Scientist: What is the target, and where does the binder sit?

Colleague: It is an ACT domain-containing protein from Novosphingopyxis. The binder, a nanobody, covers a site made of a helix, strands and nearby loops.

Scientist: The target sequence is: MSIQNIRIEFAFAEGALRRLLGVIEARGWAIHSMQMGSDGDRSIMTLSLGPRDGTRKIETLIRQVSRVYGVISAQHIDGATSFIREIPRAAAG

The starting nanobody, numbered sequentially like the target, is: QVQLVESGGGLVQAGGSLRLSCAASGFTLSNYSNAWYRQAPGKEREWVAAILKVGDLTKYADSVKGRFTISRDNAKNTVYLQMNSLKPEDTAVYYCYVSSYNYYWGQGTQVTVSA

Computed backbone of the complex, before any changes:
Amino acid sequence: MSIQNIRIEFAFAEGALRRLLGVIEARGWAIHSMQMGSDGDRSIMTLSLGPRDGTRKIETLIRQVSRVYGVISAQHIDGATSFIREIPRAAAG
Amino acid sequence: QVQLVESGGGLVQAGGSLRLSCAASGFTLSNYSNAWYRQAPGKEREWVAAILKVGDLTKYADSVKGRFTISRDNAKNTVYLQMNSLKPEDTAVYYCYVSSYNYYWGQGTQVTVSA
């Protein structure tokens, strides 16, 4: 069973983390590692997941987590998870 | 090279409208979630709207719901924010944001809404 990495970004944090973890586990994914950071009202969570059986597709999980209240992005990522903190560029040419 | 370029900001009277554009180069916007954030002087950056890759699902902050519309033109590789019924509290620098493997921010465009 191969490890799959996802990144979820959510803006409305009250209860969002609990809902996200609940969806992931209820849909048959084991959480092997998790990192989370926040920047203003933006929360970014990266997870390394293993399917509990061999029929699970990461694209299906991405669709399921994308519908969770407060989620503004969810995507499959290649390779090791990292938390990247970015500051908006100043308005300059 | 990845680039996001915002345009369409300016000065407008309360009740007016503006359309912001964010043109992307170096990648395909429709492969990722696209969002608009804004930051007023002395305040933290806040999320405004998103258009997610999955089913072109759109989401809005409560403060702009019903007034703002996010959209994407895939042929132009451009995301838009249509802002109607503008209020002075919408005054901010607006940033285009793309959450891909990396996080990409535009340079920002100023929107100023006068009473």

How are substitutions judged?

Colleague: Each step is compared with the parent, the best design so far. All structures and binding changes are a computational model's predictions, not measurements.

Scientist: What does S99T do in the binder's CDR3?

Colleague: S99 hydrogen-bonds to the target's E9, S73 and Q75. Threonine underperforms in silico, so serine stays. No reliable pose emerges; perhaps the added methyl fits poorly in this parent.

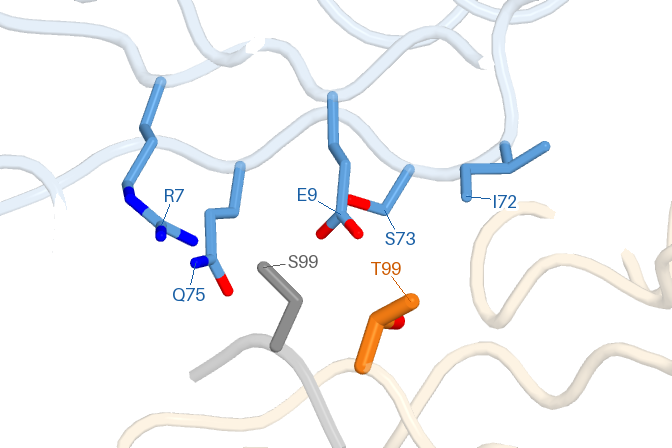
S99T near target E9, S73 and Q75, with the old side chain gray, the new one orange and target residues blue. Only one of the repeated predictions is pictured each time, with dashes for its possible hydrogen bonds; the discussion ignores those that don't recur across predictions.

Scientist: And L57G, in CDR2?

Colleague: L57 only grazes S66 on the target's helix. Glycine is predicted to be severely damaging. The model cannot place this variant with confidence, but losing the side chain may loosen CDR2.

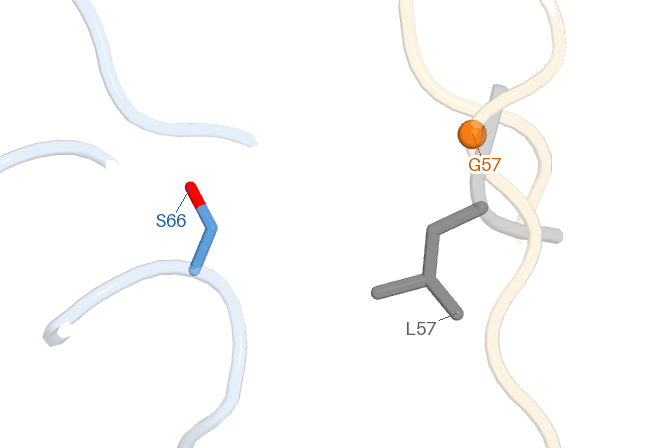
L57G beside target S66.

Scientist: What about S99R?

Colleague: This swaps the serine bonded to target E9, S73 and Q75 for a long, positive side chain. It underperforms badly in silico. The pose is uncertain; arginine could pair with E9 in principle, but probably lacks room.

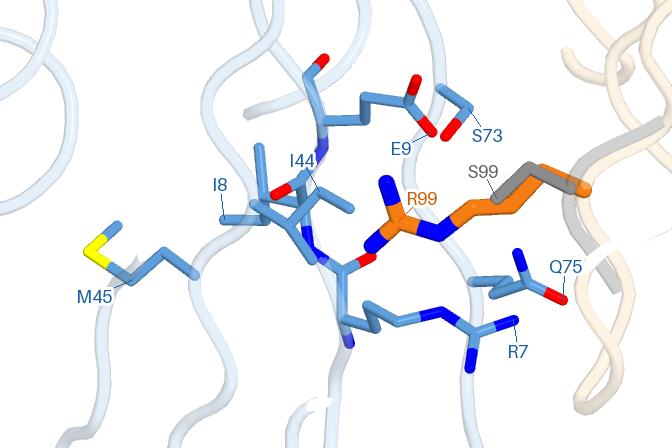
S99R laid onto the parent's pose, near target R7, E9, I44 and S73.

Scientist: How does Y97F fare?

Colleague: Y97, in CDR3, rests against target E9 and hydrogen-bonds to E9 and R42. The substitution is predicted to be highly damaging. There is no trustworthy pose, but phenylalanine lacks only the hydroxyl, which suggests those hydrogen bonds matter.

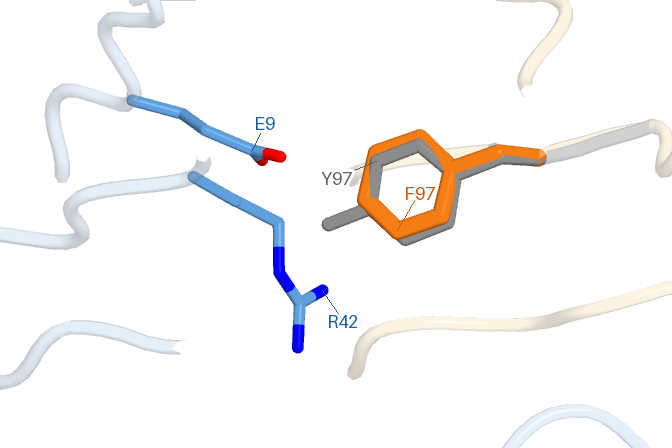
Y97F beside target E9 and R42.

Scientist: What happens with G55D?

Colleague: G55, in CDR2, has no consistent contact with the target. Aspartate outperforms it in silico and is carried forward. D55 lightly touches target R63, and the pose shifts. Binder Y101 gains contact with target R85, while binder W47 and S100 lose backbone hydrogen bonds to target D41 and R7, respectively, and binder K59 stops packing against target V71. Attraction to the positive R63 may explain the gain, though the shift could contribute.

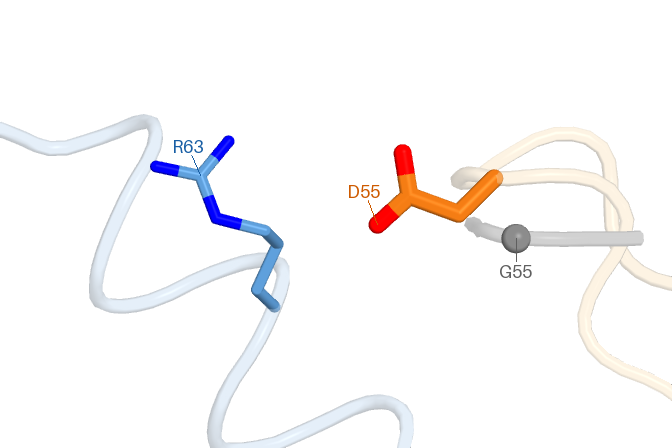
G55D beside target R63.

Scientist: With D55 in place, what does S33N do?

Colleague: S33, in CDR1, hydrogen-bonds to the backbone of target I72 and lies against S73. Asparagine is predicted to be damaging and is not kept. No dependable pose results; the longer amide may be unable to reproduce serine's close approach to the strand.

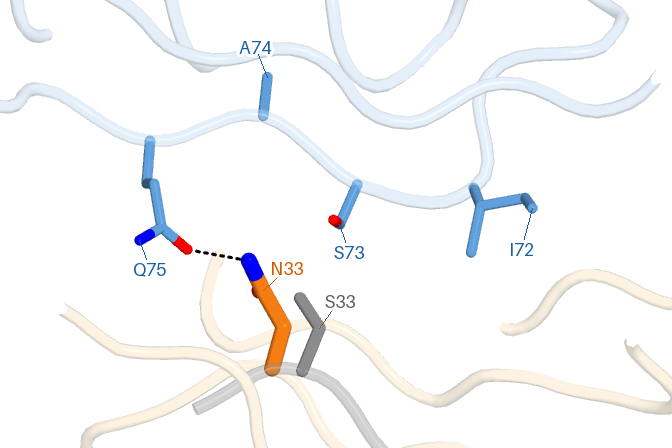
S33N near target I72, S73, A74 and Q75.

Scientist: And V54D, back in CDR2?

Colleague: V54 sits against I62, R63 and S66 on the target's helix. The variant underperforms in silico. Aspartate only brushes I62 and R63, and binder Y101 loses target R85, although binder K59, S99 and Y103 gain contacts. This spot seems to favor a snug nonpolar fit over another negative charge.

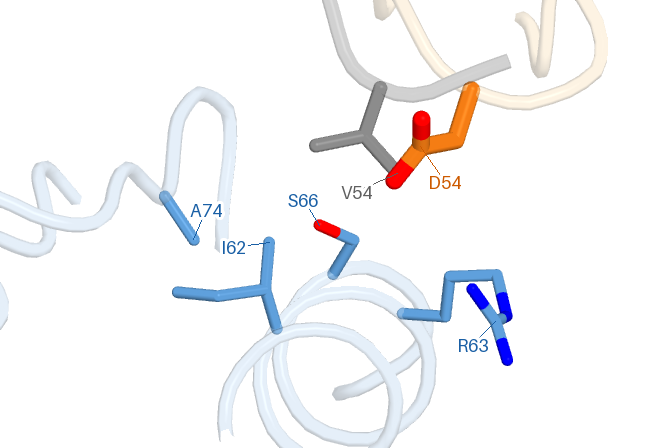
V54D near target I62, R63 and S66.

Scientist: What comes of S33K?

Colleague: Lysine replaces the serine that meets target I72 and S73. It is predicted to be very damaging. The binder's placement is unresolved, but a long, charged side chain is probably hard to bury so near the target's backbone.

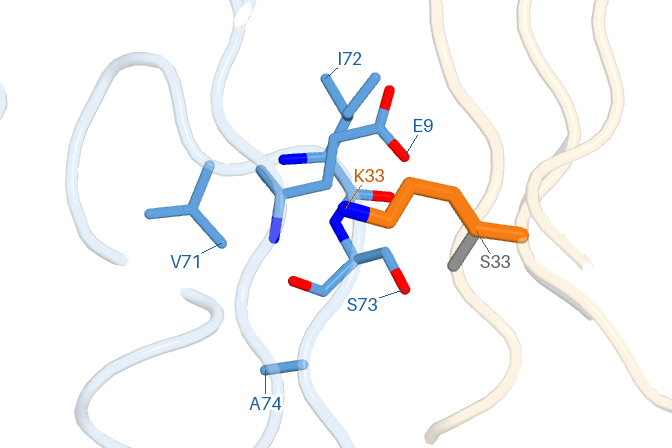
S33K laid onto the parent's pose, near target E9, I72 and S73.

Scientist: How about L52M?

Colleague: L52, in CDR2, lies against target S66 and I72. Methionine is predicted to be tolerated, with no clear change, so leucine stays. It keeps both contacts and adds target S73, while binder Y103 meets target R42. Either hydrophobic side chain apparently covers this patch adequately, and extra contacts need not mean a better design.

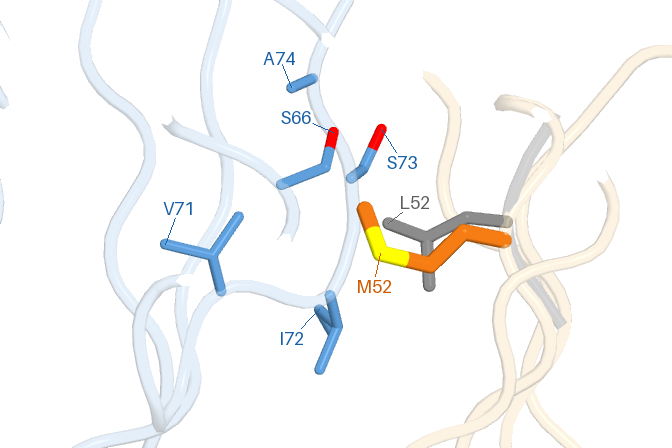
L52M near target S66, I72 and S73.

Scientist: And S33R?

Colleague: The serine bonded to target I72's backbone becomes arginine, which underperforms by a wide margin in silico. No convincing pose is found. As with lysine, bulk is a likely cause, though its effect cannot be separated from that of charge.

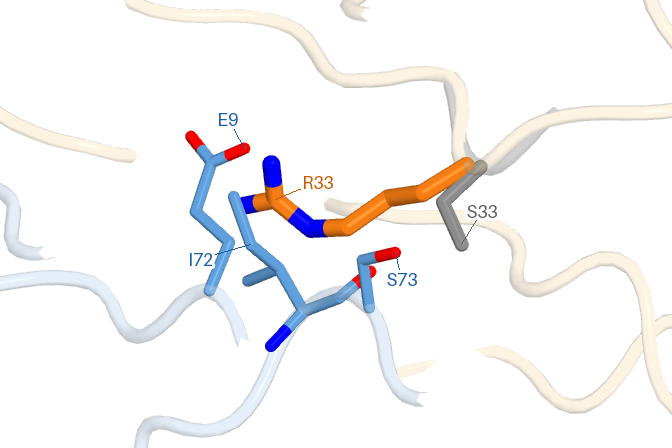
S33R laid onto the parent's pose, near target E9, I72 and S73.

Scientist: What does S99E do?

Colleague: In this parent, S99 hydrogen-bonds to target E9. Glutamate is predicted to be strongly damaging. Its contacts cannot be assigned reliably. Repulsion from E9 is plausible, but arginine also fares badly here, so size may be the shared problem.

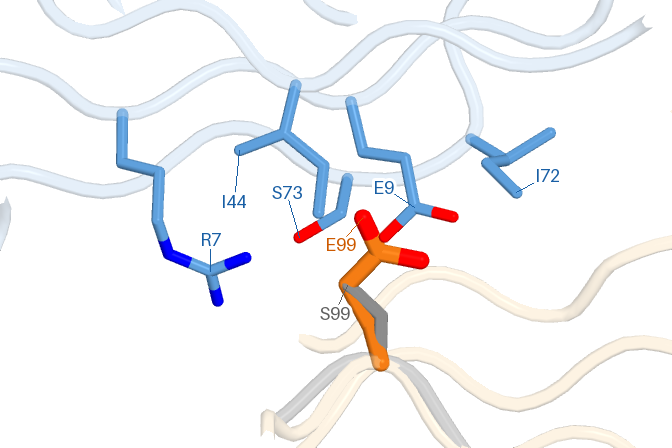
S99E laid onto the parent's pose, near target R7, E9 and S73.

Scientist: What about L57N?

Colleague: L57 now leans on target S66 and R67. Asparagine greatly underperforms it in silico and leaves the pose in doubt. Taken with glycine, this suggests that leucine's nonpolar bulk matters, whether for covering the helix or for supporting CDR2.

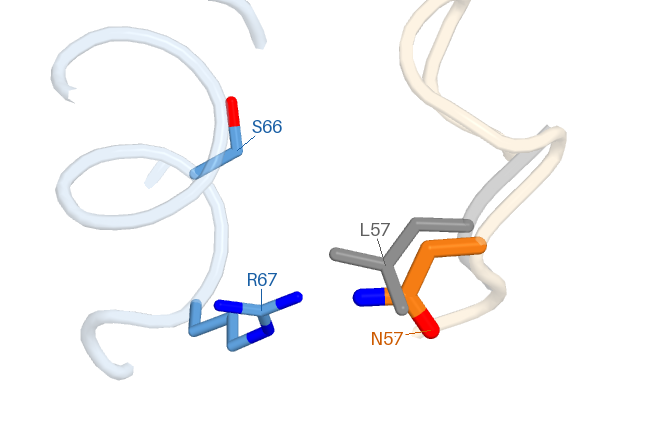
L57N beside target S66 and R67.

Scientist: How does S100G turn out?

Colleague: S100, in CDR3, makes only glancing contact with target R7. Glycine is predicted to be advantageous and joins D55 in the parent. It skims target R7, E9, S73 and Q75, while binder Y103 settles against target R42. Glycine's backbone freedom may let the loop lie more comfortably along the strands.

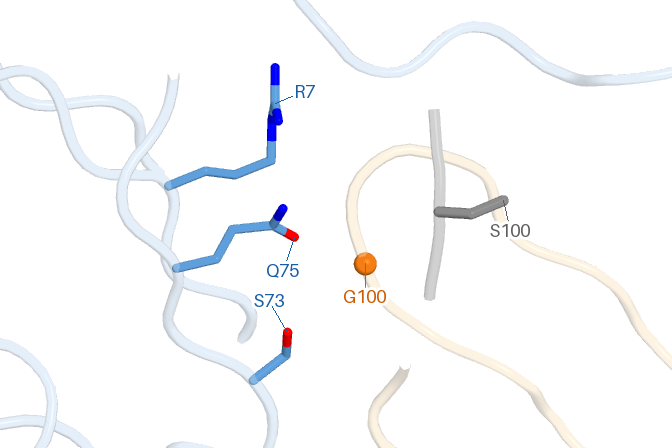
S100G near target R7, S73 and Q75.

Scientist: What does S99T do in this parent?

Colleague: S99 still hydrogen-bonds to target E9. This time threonine outperforms serine in silico, and it is kept. It retains the bond and also packs against E9; binder Y97 gains contact with target I72, and binder R45 loses packing with target D41. The neighboring G100 may help accommodate the methyl, but D55 is also new since the first step, so neither alone can be credited with the reversal.

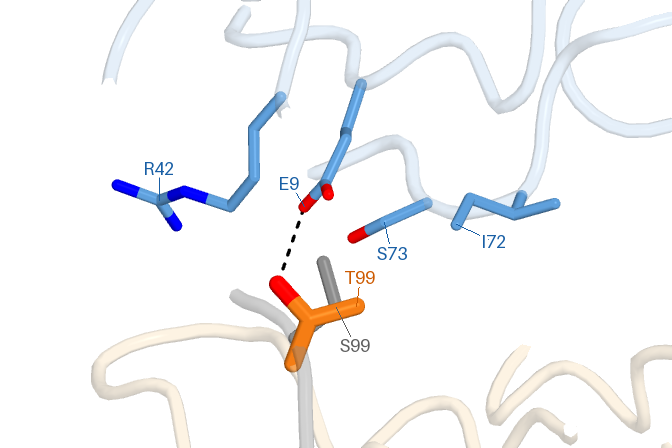
S99T near target E9, R42, I72 and S73.

Scientist: And V54I?

Colleague: V54 currently contacts target R63 and S66. Isoleucine is predicted to be damaging, so valine remains. The larger side chain meets target I62 and R63 but gives up S66. Aspartate also loses S66, which hints that valine's particular fit matters beyond its hydrophobicity.

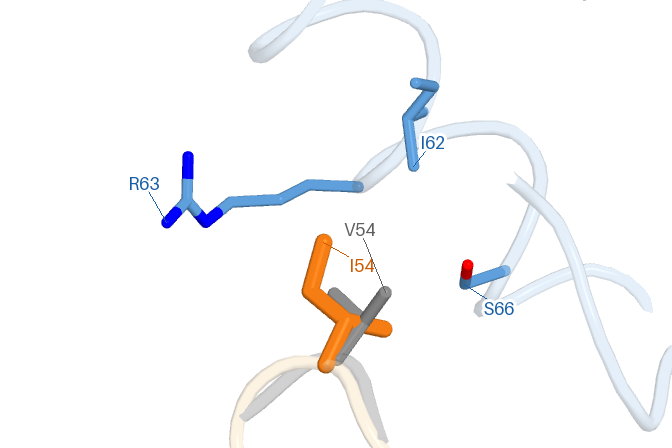
V54I near target I62, R63 and S66, with the parent laid onto the new pose.

Scientist: How does S33N fare in the current parent?

Colleague: S33 holds its hydrogen bond to target I72's backbone. Asparagine underperforms heavily in silico. It bonds instead to target Q75 and the backbone of A74, and touches S73. The pose shifts, bringing new contacts such as binder Y37 with target R42, but binder W47, A50 and L52 lose their packing against target F12, I72 and S66, respectively. The longer side chain probably forms its bonds at the expense of the wider fit.

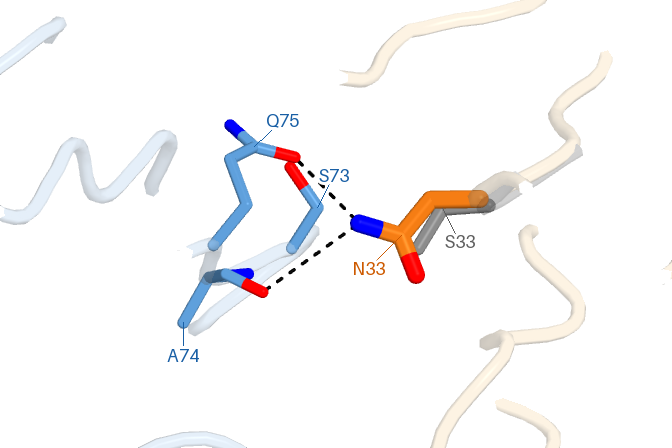
S33N near target S73, A74 and Q75, with the parent laid onto the new pose.

Scientist: Which design is best overall?

Colleague: The one carrying G55D, S100G and S99T. It far outperforms the start in silico, and its interface is predicted with moderate confidence. Its sequence is: QVQLVESGGGLVQAGGSLRLSCAASGFTLSNYSNAWYRQAPGKEREWVAAILKVDDLTKYADSVKGRFTISRDNAKNTVYLQMNSLKPEDTAVYYCYVTGYNYYWGQGTQVTVSA

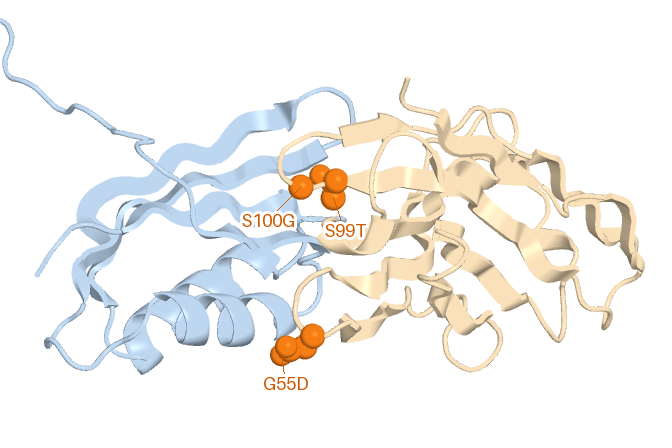
The final complex, with the target pale blue, the binder pale orange and side chains that differ from the start as orange spheres.

Scientist: So what does this target want from a binder?

Colleague: Along the strands, the predictions favor precisely placed hydroxyls: binder S33 at the backbone of target I72, and binder Y97 and T99 at target E9. Glycine is preferred at 100, and threonine's advantage at 99 appears only with G100 and D55 present.

Along the helix, they favor nonpolar CDR2 side chains against target R63, S66 and R67: leucine or methionine at 52, valine at 54 and leucine at 57. Beside these, binder D55 forms a modelled salt bridge with target R63.

Other contacts in the final model are untested by substitution. Binder W47 covers target A11, F12 and I72, binder K59 bonds to the backbone of target S66, V68 and V71, and binder R45 pairs with target D41.

The predictions argue against enlarging the binder's S33, placing long charged residues at 99, removing Y97's hydroxyl, exchanging V54 for aspartate or isoleucine, or giving up the nonpolar bulk of L57.